Designing a minibinder against cytolethal distending toxin subunit A

The target is cytolethal distending toxin subunit A from Campylobacter fetus.

Target sequence: MKRFKFKNIIFAIFIGCSSSAYEQTNKFPNTIKNPLNSAPTTAHYKPVLLAAANDLVRGPNKPVNPSNPFDDTKVFYNTPSVSDYVSIIGQNDALITIWALAPLNWVWGYSPLNSRSFGDARIWRFIIYPKNFVQIQNKKTGTCINAYQNGIVHIPCEDTNQAQFWELKPFSNGTVLIKNFASQTCLQSNSTKGYSYYGLYLVDCAEKAINLDQQWQIIAPAMTTSPIPLPSR

Starting binder: SIEEILIPLYALGEALQVINVELIEELKKLKKELEDAGGDDDDIKEEIKEVKEAIKAVEEALDAVVAKVRELEEA

A model of the two together, with the target as the first chain:
Amino acid sequence: MKRFKFKNIIFAIFIGCSSSAYEQTNKFPNTIKNPLNSAPTTAHYKPVLLAAANDLVRGPNKPVNPSNPFDDTKVFYNTPSVSDYVSIIGQNDALITIWALAPLNWVWGYSPLNSRSFGDARIWRFIIYPKNFVQIQNKKTGTCINAYQNGIVHIPCEDTNQAQFWELKPFSNGTVLIKNFASQTCLQSNSTKGYSYYGLYLVDCAEKAINLDQQWQIIAPAMTTSPIPLPSR
Amino acid sequence: SIEEILIPLYALGEALQVINVELIEELKKLKKELEDAGGDDDDIKEEIKEVKEAIKAVEEALDAVVAKVRELEEA
């Protein structure tokens, strides 16, 4: 039954963590290129360490639409503008967060309370190009959000990588749709409110239908919740 | 090296986050099944309890992995 499967998975993880994870670091070949050939569930959550770097760095090798501002390389030679620092939060309170600072790791959503330990890894800015296209750069790592499979990873910012470009399309309630240029899919967090960790996915864009899971708020940078020290005397 | 220790911790943390999301989706399906059964199915209620306990255990393990990753990245 499903419940026995989940218990067995949790037990195996705890045993692996306590004894073999630290001793078997050299069992990962040069990169993690095929660690999950028997993985059961969703490919978009596979570890994407160095094995996928070349594909992500180069981006999709598709022709750019002639009316796209990125077809015209002279637009890329202009210095783009940058936004103030912000945080990006879903309607389910998922803050977009880098939990694992090394490039090529998956980007996750975290509740505001559970995200406190991540500091500036919850803070982003937009590198702004014509026609509302942006790269989304992390304050802590300097890396950019990059579409990969049906999720997002973070890698060094490259202004020629179409998978790093996002169109911010506003809704009347002040939220935005975050649509990837290369994949033409939209960022979504499916979890209901009240959890600590939220998966981030790229799915078909809800441009006409109401889908709150694709409506992202651009808010002030996430603040430290540490108490303000009282002044001495 | 710190990188050689971090790689398996990143893999473990990623796996725990995936498992957590899958458990949350299973919990949603079970709650829907209980509602469809009129809210009175003891087998479904027991499955919901077990999935909730699994989510708590995975989140605790994930918190420990995240804390260790943060410690090593700050070093």

Every structure and outcome here is computed, and none is measured in an experiment.

What does Y10W/A61V/E73H do to the starting design? The modelled interface deteriorates sharply, and the variant cannot be placed reliably. In the binder's first helix, Tyr10 lies against target Trp99, Ala100, Ala102 and Asn105. In its second, Ala61 meets target Phe14, and Glu73 hydrogen-bonds to the backbone of target Leu101. Crowding or a lost bond could be responsible, but the replacements cannot be judged separately.

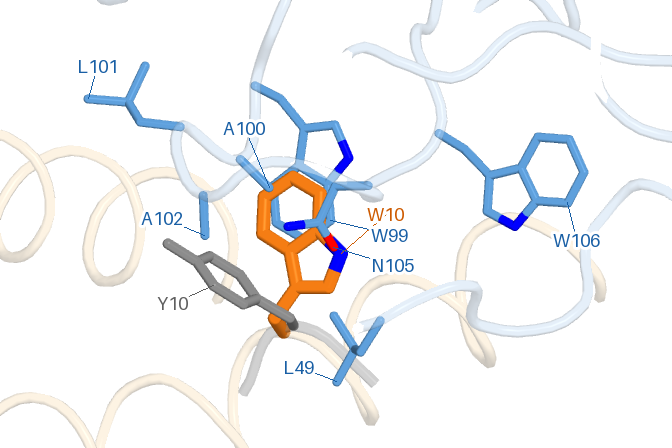
Y10W laid onto the earlier pose near target Trp99, Ala100 and Asn105, with the old side chain gray, the new one orange and target residues blue. Each close-up shows one of several predicted models, with close polar atoms joined by dashes; a bond that most other predictions lack is treated as absent in the text.

How does E14D/Q17F/V21D, along the first helix, compare? It is a better predicted binder and becomes the incumbent, the design on which further trials build. Asp14 preserves glutamate's contacts with target Trp106 and Trp108, including the hydrogen bond to Trp108. Phe17 gives up glutamine's hydrogen bond to target Tyr110 but settles among the target's Trp108, Tyr110, Tyr197 and Tyr198, natural company for an aromatic ring. Where Val21 touched target Trp108, Asp21 hydrogen-bonds to target Asn190, Tyr201 and the Gly199 backbone. The pose shifts too, and the credit belongs to the set.

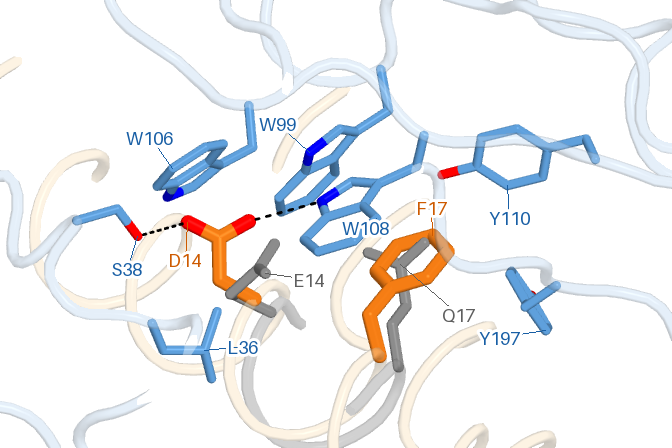
E14D/Q17F beside target Trp106, Trp108, Tyr110 and Tyr197.

What happens with Y10M alone? The result is a poorer predicted binder. Methionine still reaches target Trp99 and Ala100 but loses Ala102 and Asn105, suggesting that tyrosine's broad ring covers this loop better than a slender, flexible chain.

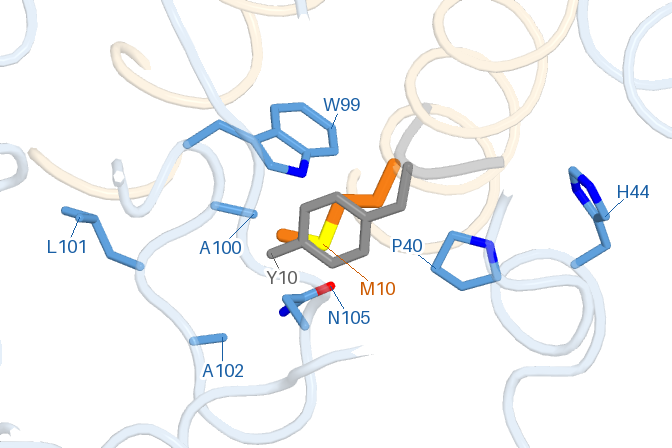
Y10M with target Trp99, Ala100, Ala102 and Asn105.

Does K29F, further along the first helix, make a difference? The prediction is about the same, so the incumbent stays. Lys29 has no lasting partner on the target, and phenylalanine only grazes target Lys2, apparently finding little surface to cover.

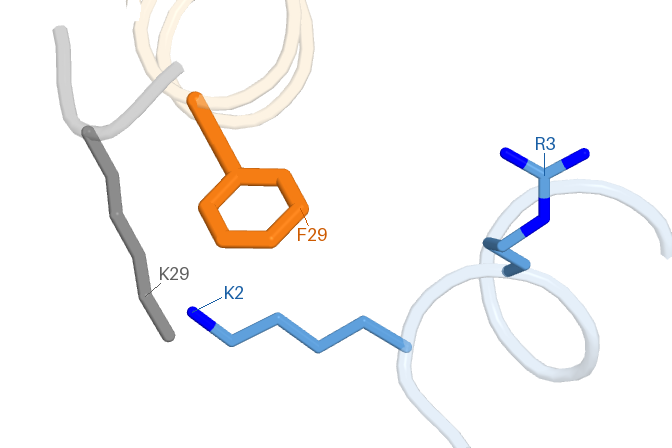
K29F near target Lys2 and Arg3.

What about L23V/L30Q/E59T? The modelled interface deteriorates greatly, leaving no trustworthy pose. In the incumbent, Leu23 touches target Phe6, while Glu59, on the second helix, rests on target Tyr197 and hydrogen-bonds to the Ser196 backbone. Shorter, branched side chains may fall short of those partners. Binder Leu30 has no regular target contact, though replacing it could disturb the fold.

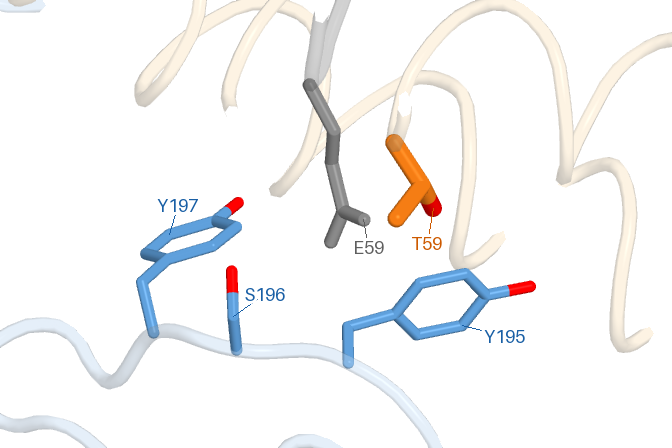
E59T beside target Tyr195, Ser196 and Tyr197.

How does the binder respond to I7V, early in the first helix? The modelled interface is essentially unchanged, and Ile7 is retained. Neither side chain consistently touches the target here, which may be why losing a carbon matters so little.

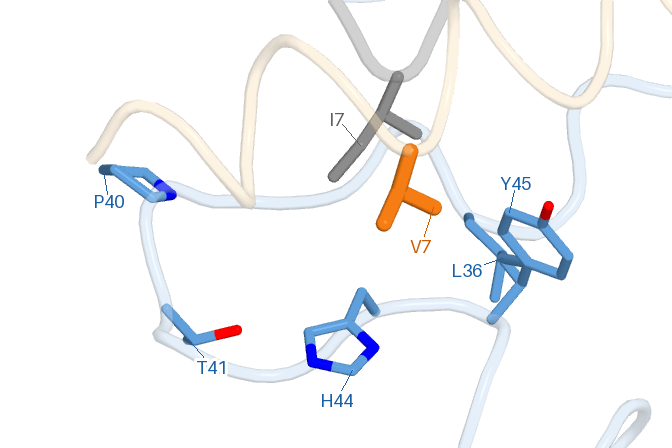
I7V with target Leu36, Pro40 and His44.

Where does P8I/I19Q/E59Y lead? It gives a much poorer predicted binder. Unlike proline, Ile8 reaches target Ile13, but Gln19 loses isoleucine's contact with that residue and merely brushes target Ile9. Tyr59 keeps glutamate's contacts with target Ser196 and Tyr197 and adds Tyr195. Making position 19 polar may be costly, but the contacts do not explain so large a decline.

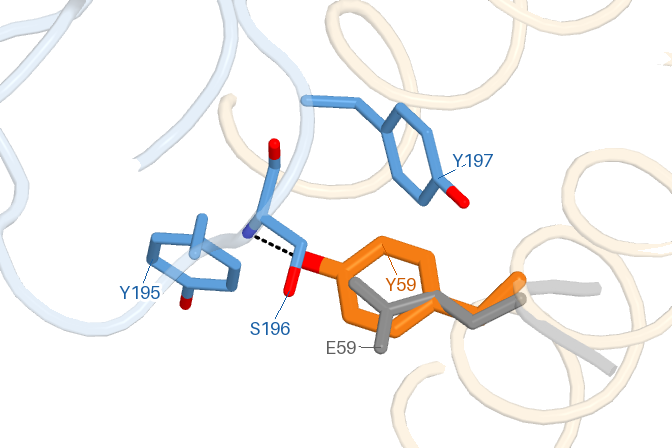
E59Y alongside target Tyr195, Ser196 and Tyr197.

What would you expect of E26P/E50L/L62V? The modelled interface deteriorates markedly. Binder position 26 has no persistent target contact before or after, Leu50 gains only a glancing one with target Ile10, and Val62 stays on target Tyr197 as leucine did. The pose shifts, separating binder Ile19, Asp21 and Ile55 from packing partners while making some new contacts. Proline lacks the backbone hydrogen that a helix needs, so distortion of the first helix is a plausible, unproven cause.

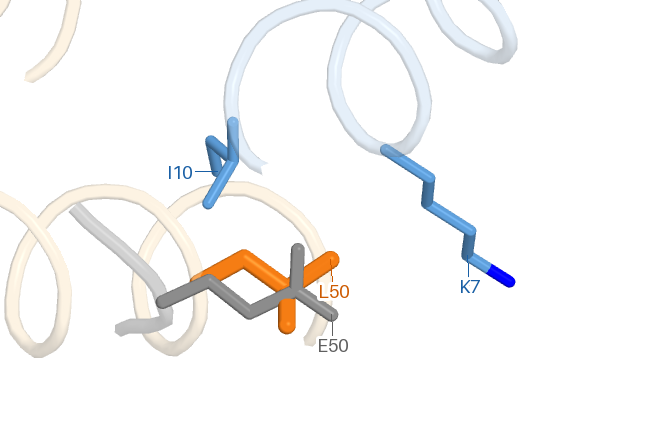
E50L near target Lys7 and Ile10, with the old binder laid onto the new pose.

And L9F, next to binder Tyr10? The predicted binding holds roughly level, and the incumbent remains. Leucine and phenylalanine both just skim target Trp99, so the larger side chain seems to add no useful packing.

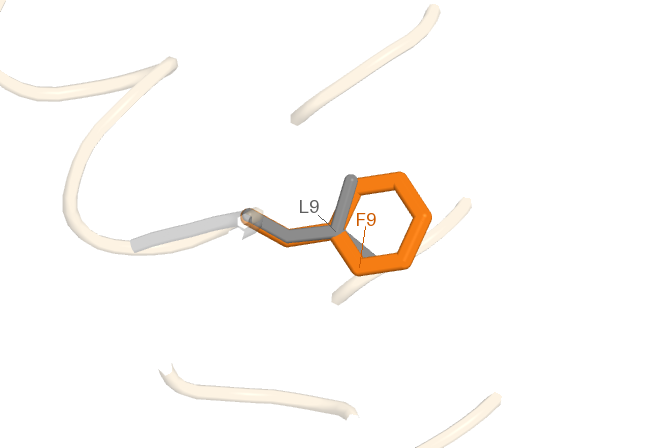
L9F with the old binder laid onto the new pose and no target residue close enough to draw.

How does D14Y/K28R/E73Y fare? It is a far poorer predicted binder, with no dependable placement. All three original side chains make hydrogen bonds: Asp14 to target Trp108, Lys28 to target Ser191 and Thr192, and Glu73 to the backbone of target Leu101. Bulkier replacements may not fit those arrangements, though no single one can be blamed.

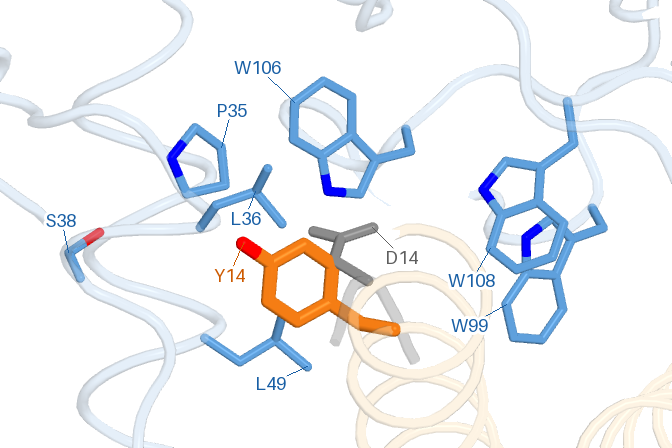
D14Y near target Trp99, Trp106 and Trp108.

What does D14Q do on its own? The modelled interface deteriorates. Glutamine keeps target Trp106 and picks up Trp99, but loses aspartate's packing and hydrogen bond with Trp108. Binder Val65 also parts from target Trp99. A short acidic side chain may suit this site better than a longer neutral one.

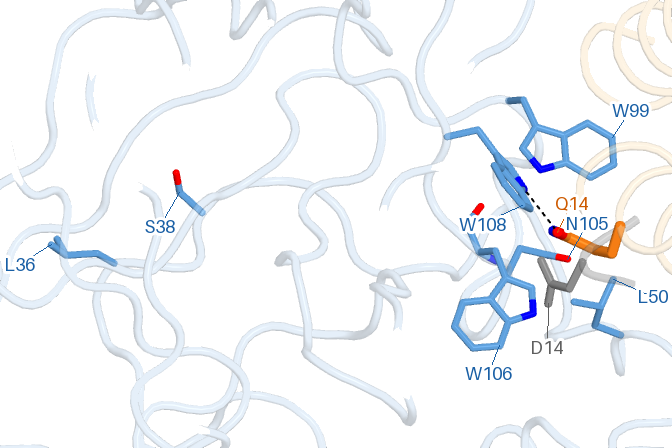
D14Q with target Trp99, Asn105, Trp106 and Trp108.

What comes of D14E/E33F/L62W? Predicted binding is much poorer, and the pose is unresolved. Glu14 made the same target contacts in the starting design as Asp14 does now, and Glu33 has no stable target partner. Tryptophan might crowd target Tyr197, where the second helix's Leu62 rests, but this trial does not isolate that effect.

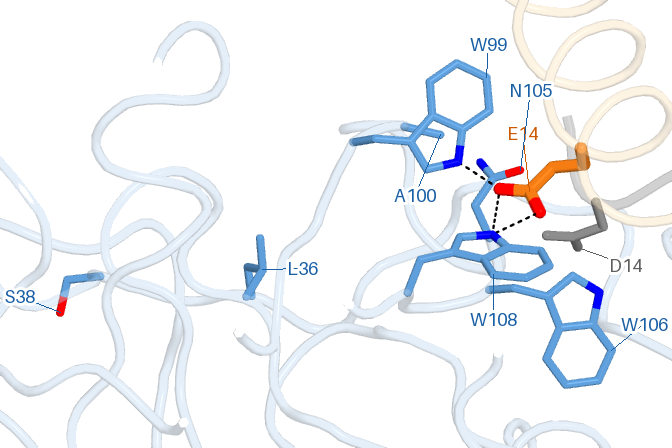
D14E beside target Trp99, Trp106 and Trp108.

How about the combination D14Q/K31E/V58T? This is a poorer predicted binder than the incumbent. Here Gln14 keeps aspartate's contacts, including the hydrogen bond to target Trp108, so that bond alone does not secure the outcome. Binder position 31 still lacks a target partner, while polar Thr58 loses valine's hydrophobic contact with target Ile10. As with D14Q alone, binder Val65 leaves target Trp99, a possible shared cost.

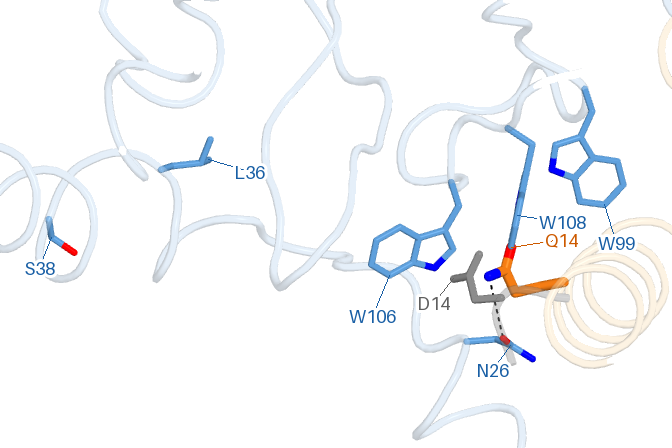
D14Q near target Leu36, Trp99, Trp106 and Trp108.

What follows from I24L, an exchange of isomers in the first helix? The modelled interface improves greatly, and this variant becomes the incumbent. Ile24 lay against target Thr192 and Tyr195; Leu24 lies against Tyr195 and Tyr198 and makes a backbone hydrogen bond with target Asn190. As the pose adjusts, binder Asn20 hydrogen-bonds to the backbone of target Tyr197, and binder Glu25 to target Asn190. Binder Asp21 gains packing on target Gly199 but loses its bond to Tyr201. Leucine branches farther from the backbone and favors helices, which may let this helix sit more snugly against the target loop.

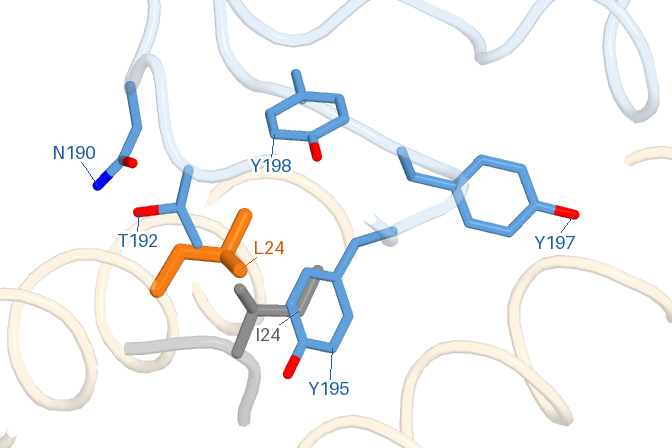
I24L among target Asn190, Thr192, Tyr195 and Tyr198.

What is the effect of E4A/L9E/F17L? The modelled interface deteriorates severely, and no convincing pose emerges. In the incumbent, Glu4 has no regular target contact and Leu9 only skims target Trp99, whereas Phe17 occupies the target's aromatic cluster. Losing that ring is a reasonable suspect, although the new charge at position 9 could contribute.

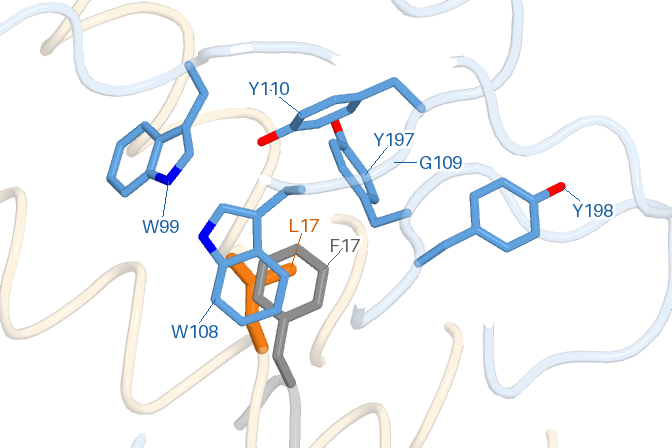
F17L among target Trp108, Tyr110, Tyr197 and Tyr198.

Which way does E4I/R70T/E73T move the prediction? It makes a far poorer predicted binder, whose position is uncertain. Glu4 has no lasting contact to lose, but late in the second helix, Arg70 hydrogen-bonds to target Ser117 and leans on Phe118, while Glu73 engages target Ala100 and Leu101. Threonines may be too short for these roles, and they suit a helix less well.

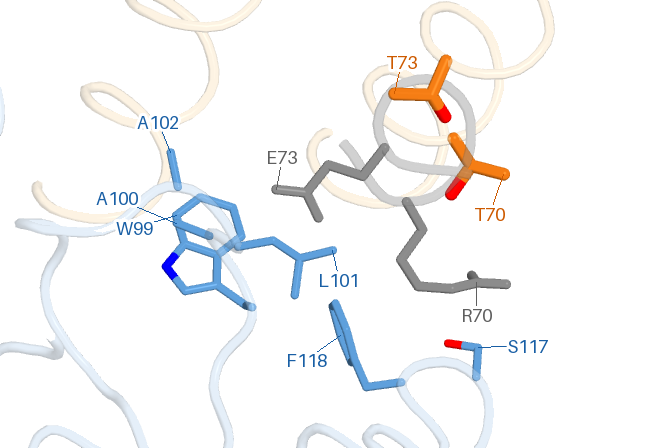
R70T/E73T laid onto the earlier pose, with target Ala100, Leu101, Ser117 and Phe118.

What does reversing a charge with K29E bring? The modelled interface deteriorates. Where Lys29 had no consistent partner, Glu29 forms a salt bridge with target Lys2, and binder Glu50 gains another with target Arg3. These apparently favorable contacts leave the decline unexplained.

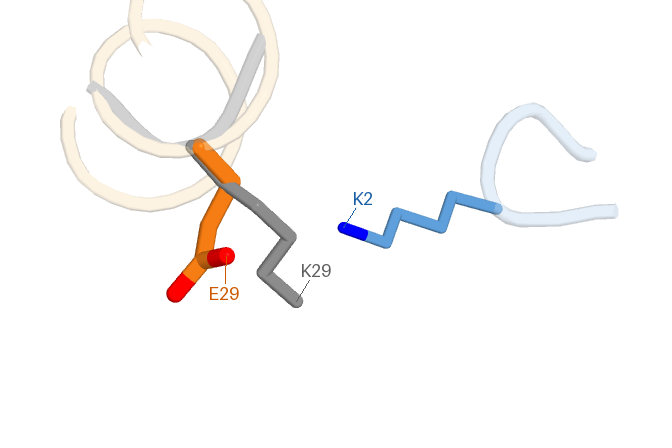
K29E near target Lys2, with the old binder laid onto the new pose.

And a reversal in the other direction, D14R? It yields a poorer predicted binder. Arginine still lies against target Trp106 and Trp108 but lacks the hydrogen bond to Trp108. Aspartate can accept such a bond from a tryptophan ring and arginine's side chain cannot, which may be part of the cost.

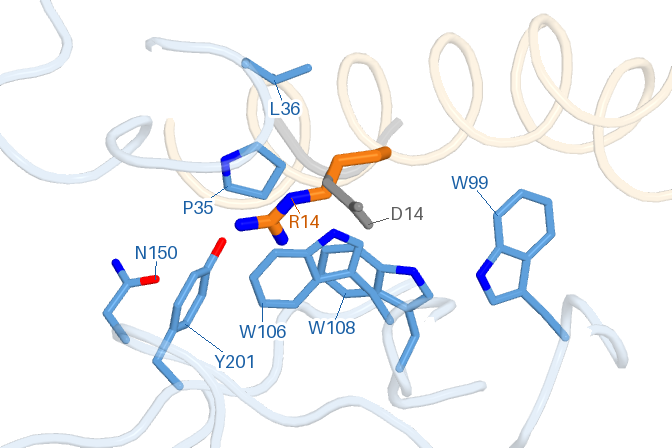
D14R with target Trp99, Trp106, Trp108 and Tyr201.

The best design overall carries E14D/Q17F/V21D/I24L. It is a far better predicted binder than the start, and its interface is modelled with confidence.

Final binder: SIEEILIPLYALGDALFVINDELLEELKKLKKELEDAGGDDDDIKEEIKEVKEAIKAVEEALDAVVAKVRELEEA

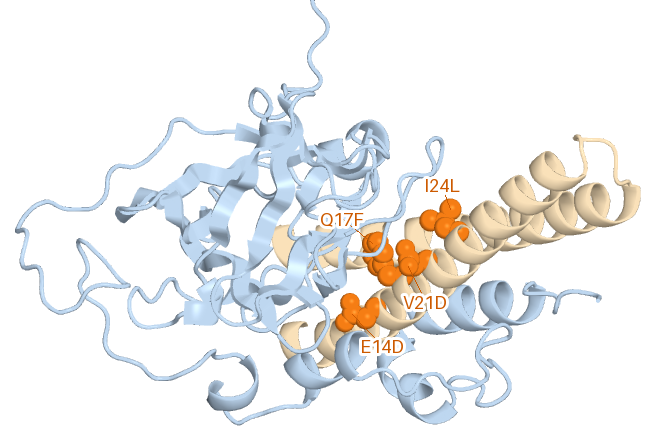
The whole final complex, with the target pale blue, the binder pale orange and the E14D/Q17F/V21D/I24L side chains as orange spheres.

What, then, does this target want? The predictions favor a first helix that covers its exposed aromatic rings and supplies hydrogen bonds beside them. That means tyrosine at binder position 10 against the target's Trp99 loop, a short acid at 14 beside target Trp108, and leucine at 24 against target Tyr195 and Tyr198, each supported by single replacements. They also favor phenylalanine at 17 in the aromatic cluster and aspartate at 21 by target Gly199, though these were introduced only as part of a group.

On the second helix, where the evidence comes from combined replacements, the favored design keeps Glu59 and Leu62 against target Tyr197, with the long, polar Arg70 and Glu73 reaching target Ser117 and Leu101. The predictions argue against glutamine or arginine at 14, methionine at 10 and glutamate at 29, and, less directly, against proline in mid-helix or shortening the second helix's contact residues. They show no benefit from extra bulk or salt bridges at the fringe positions tried singly.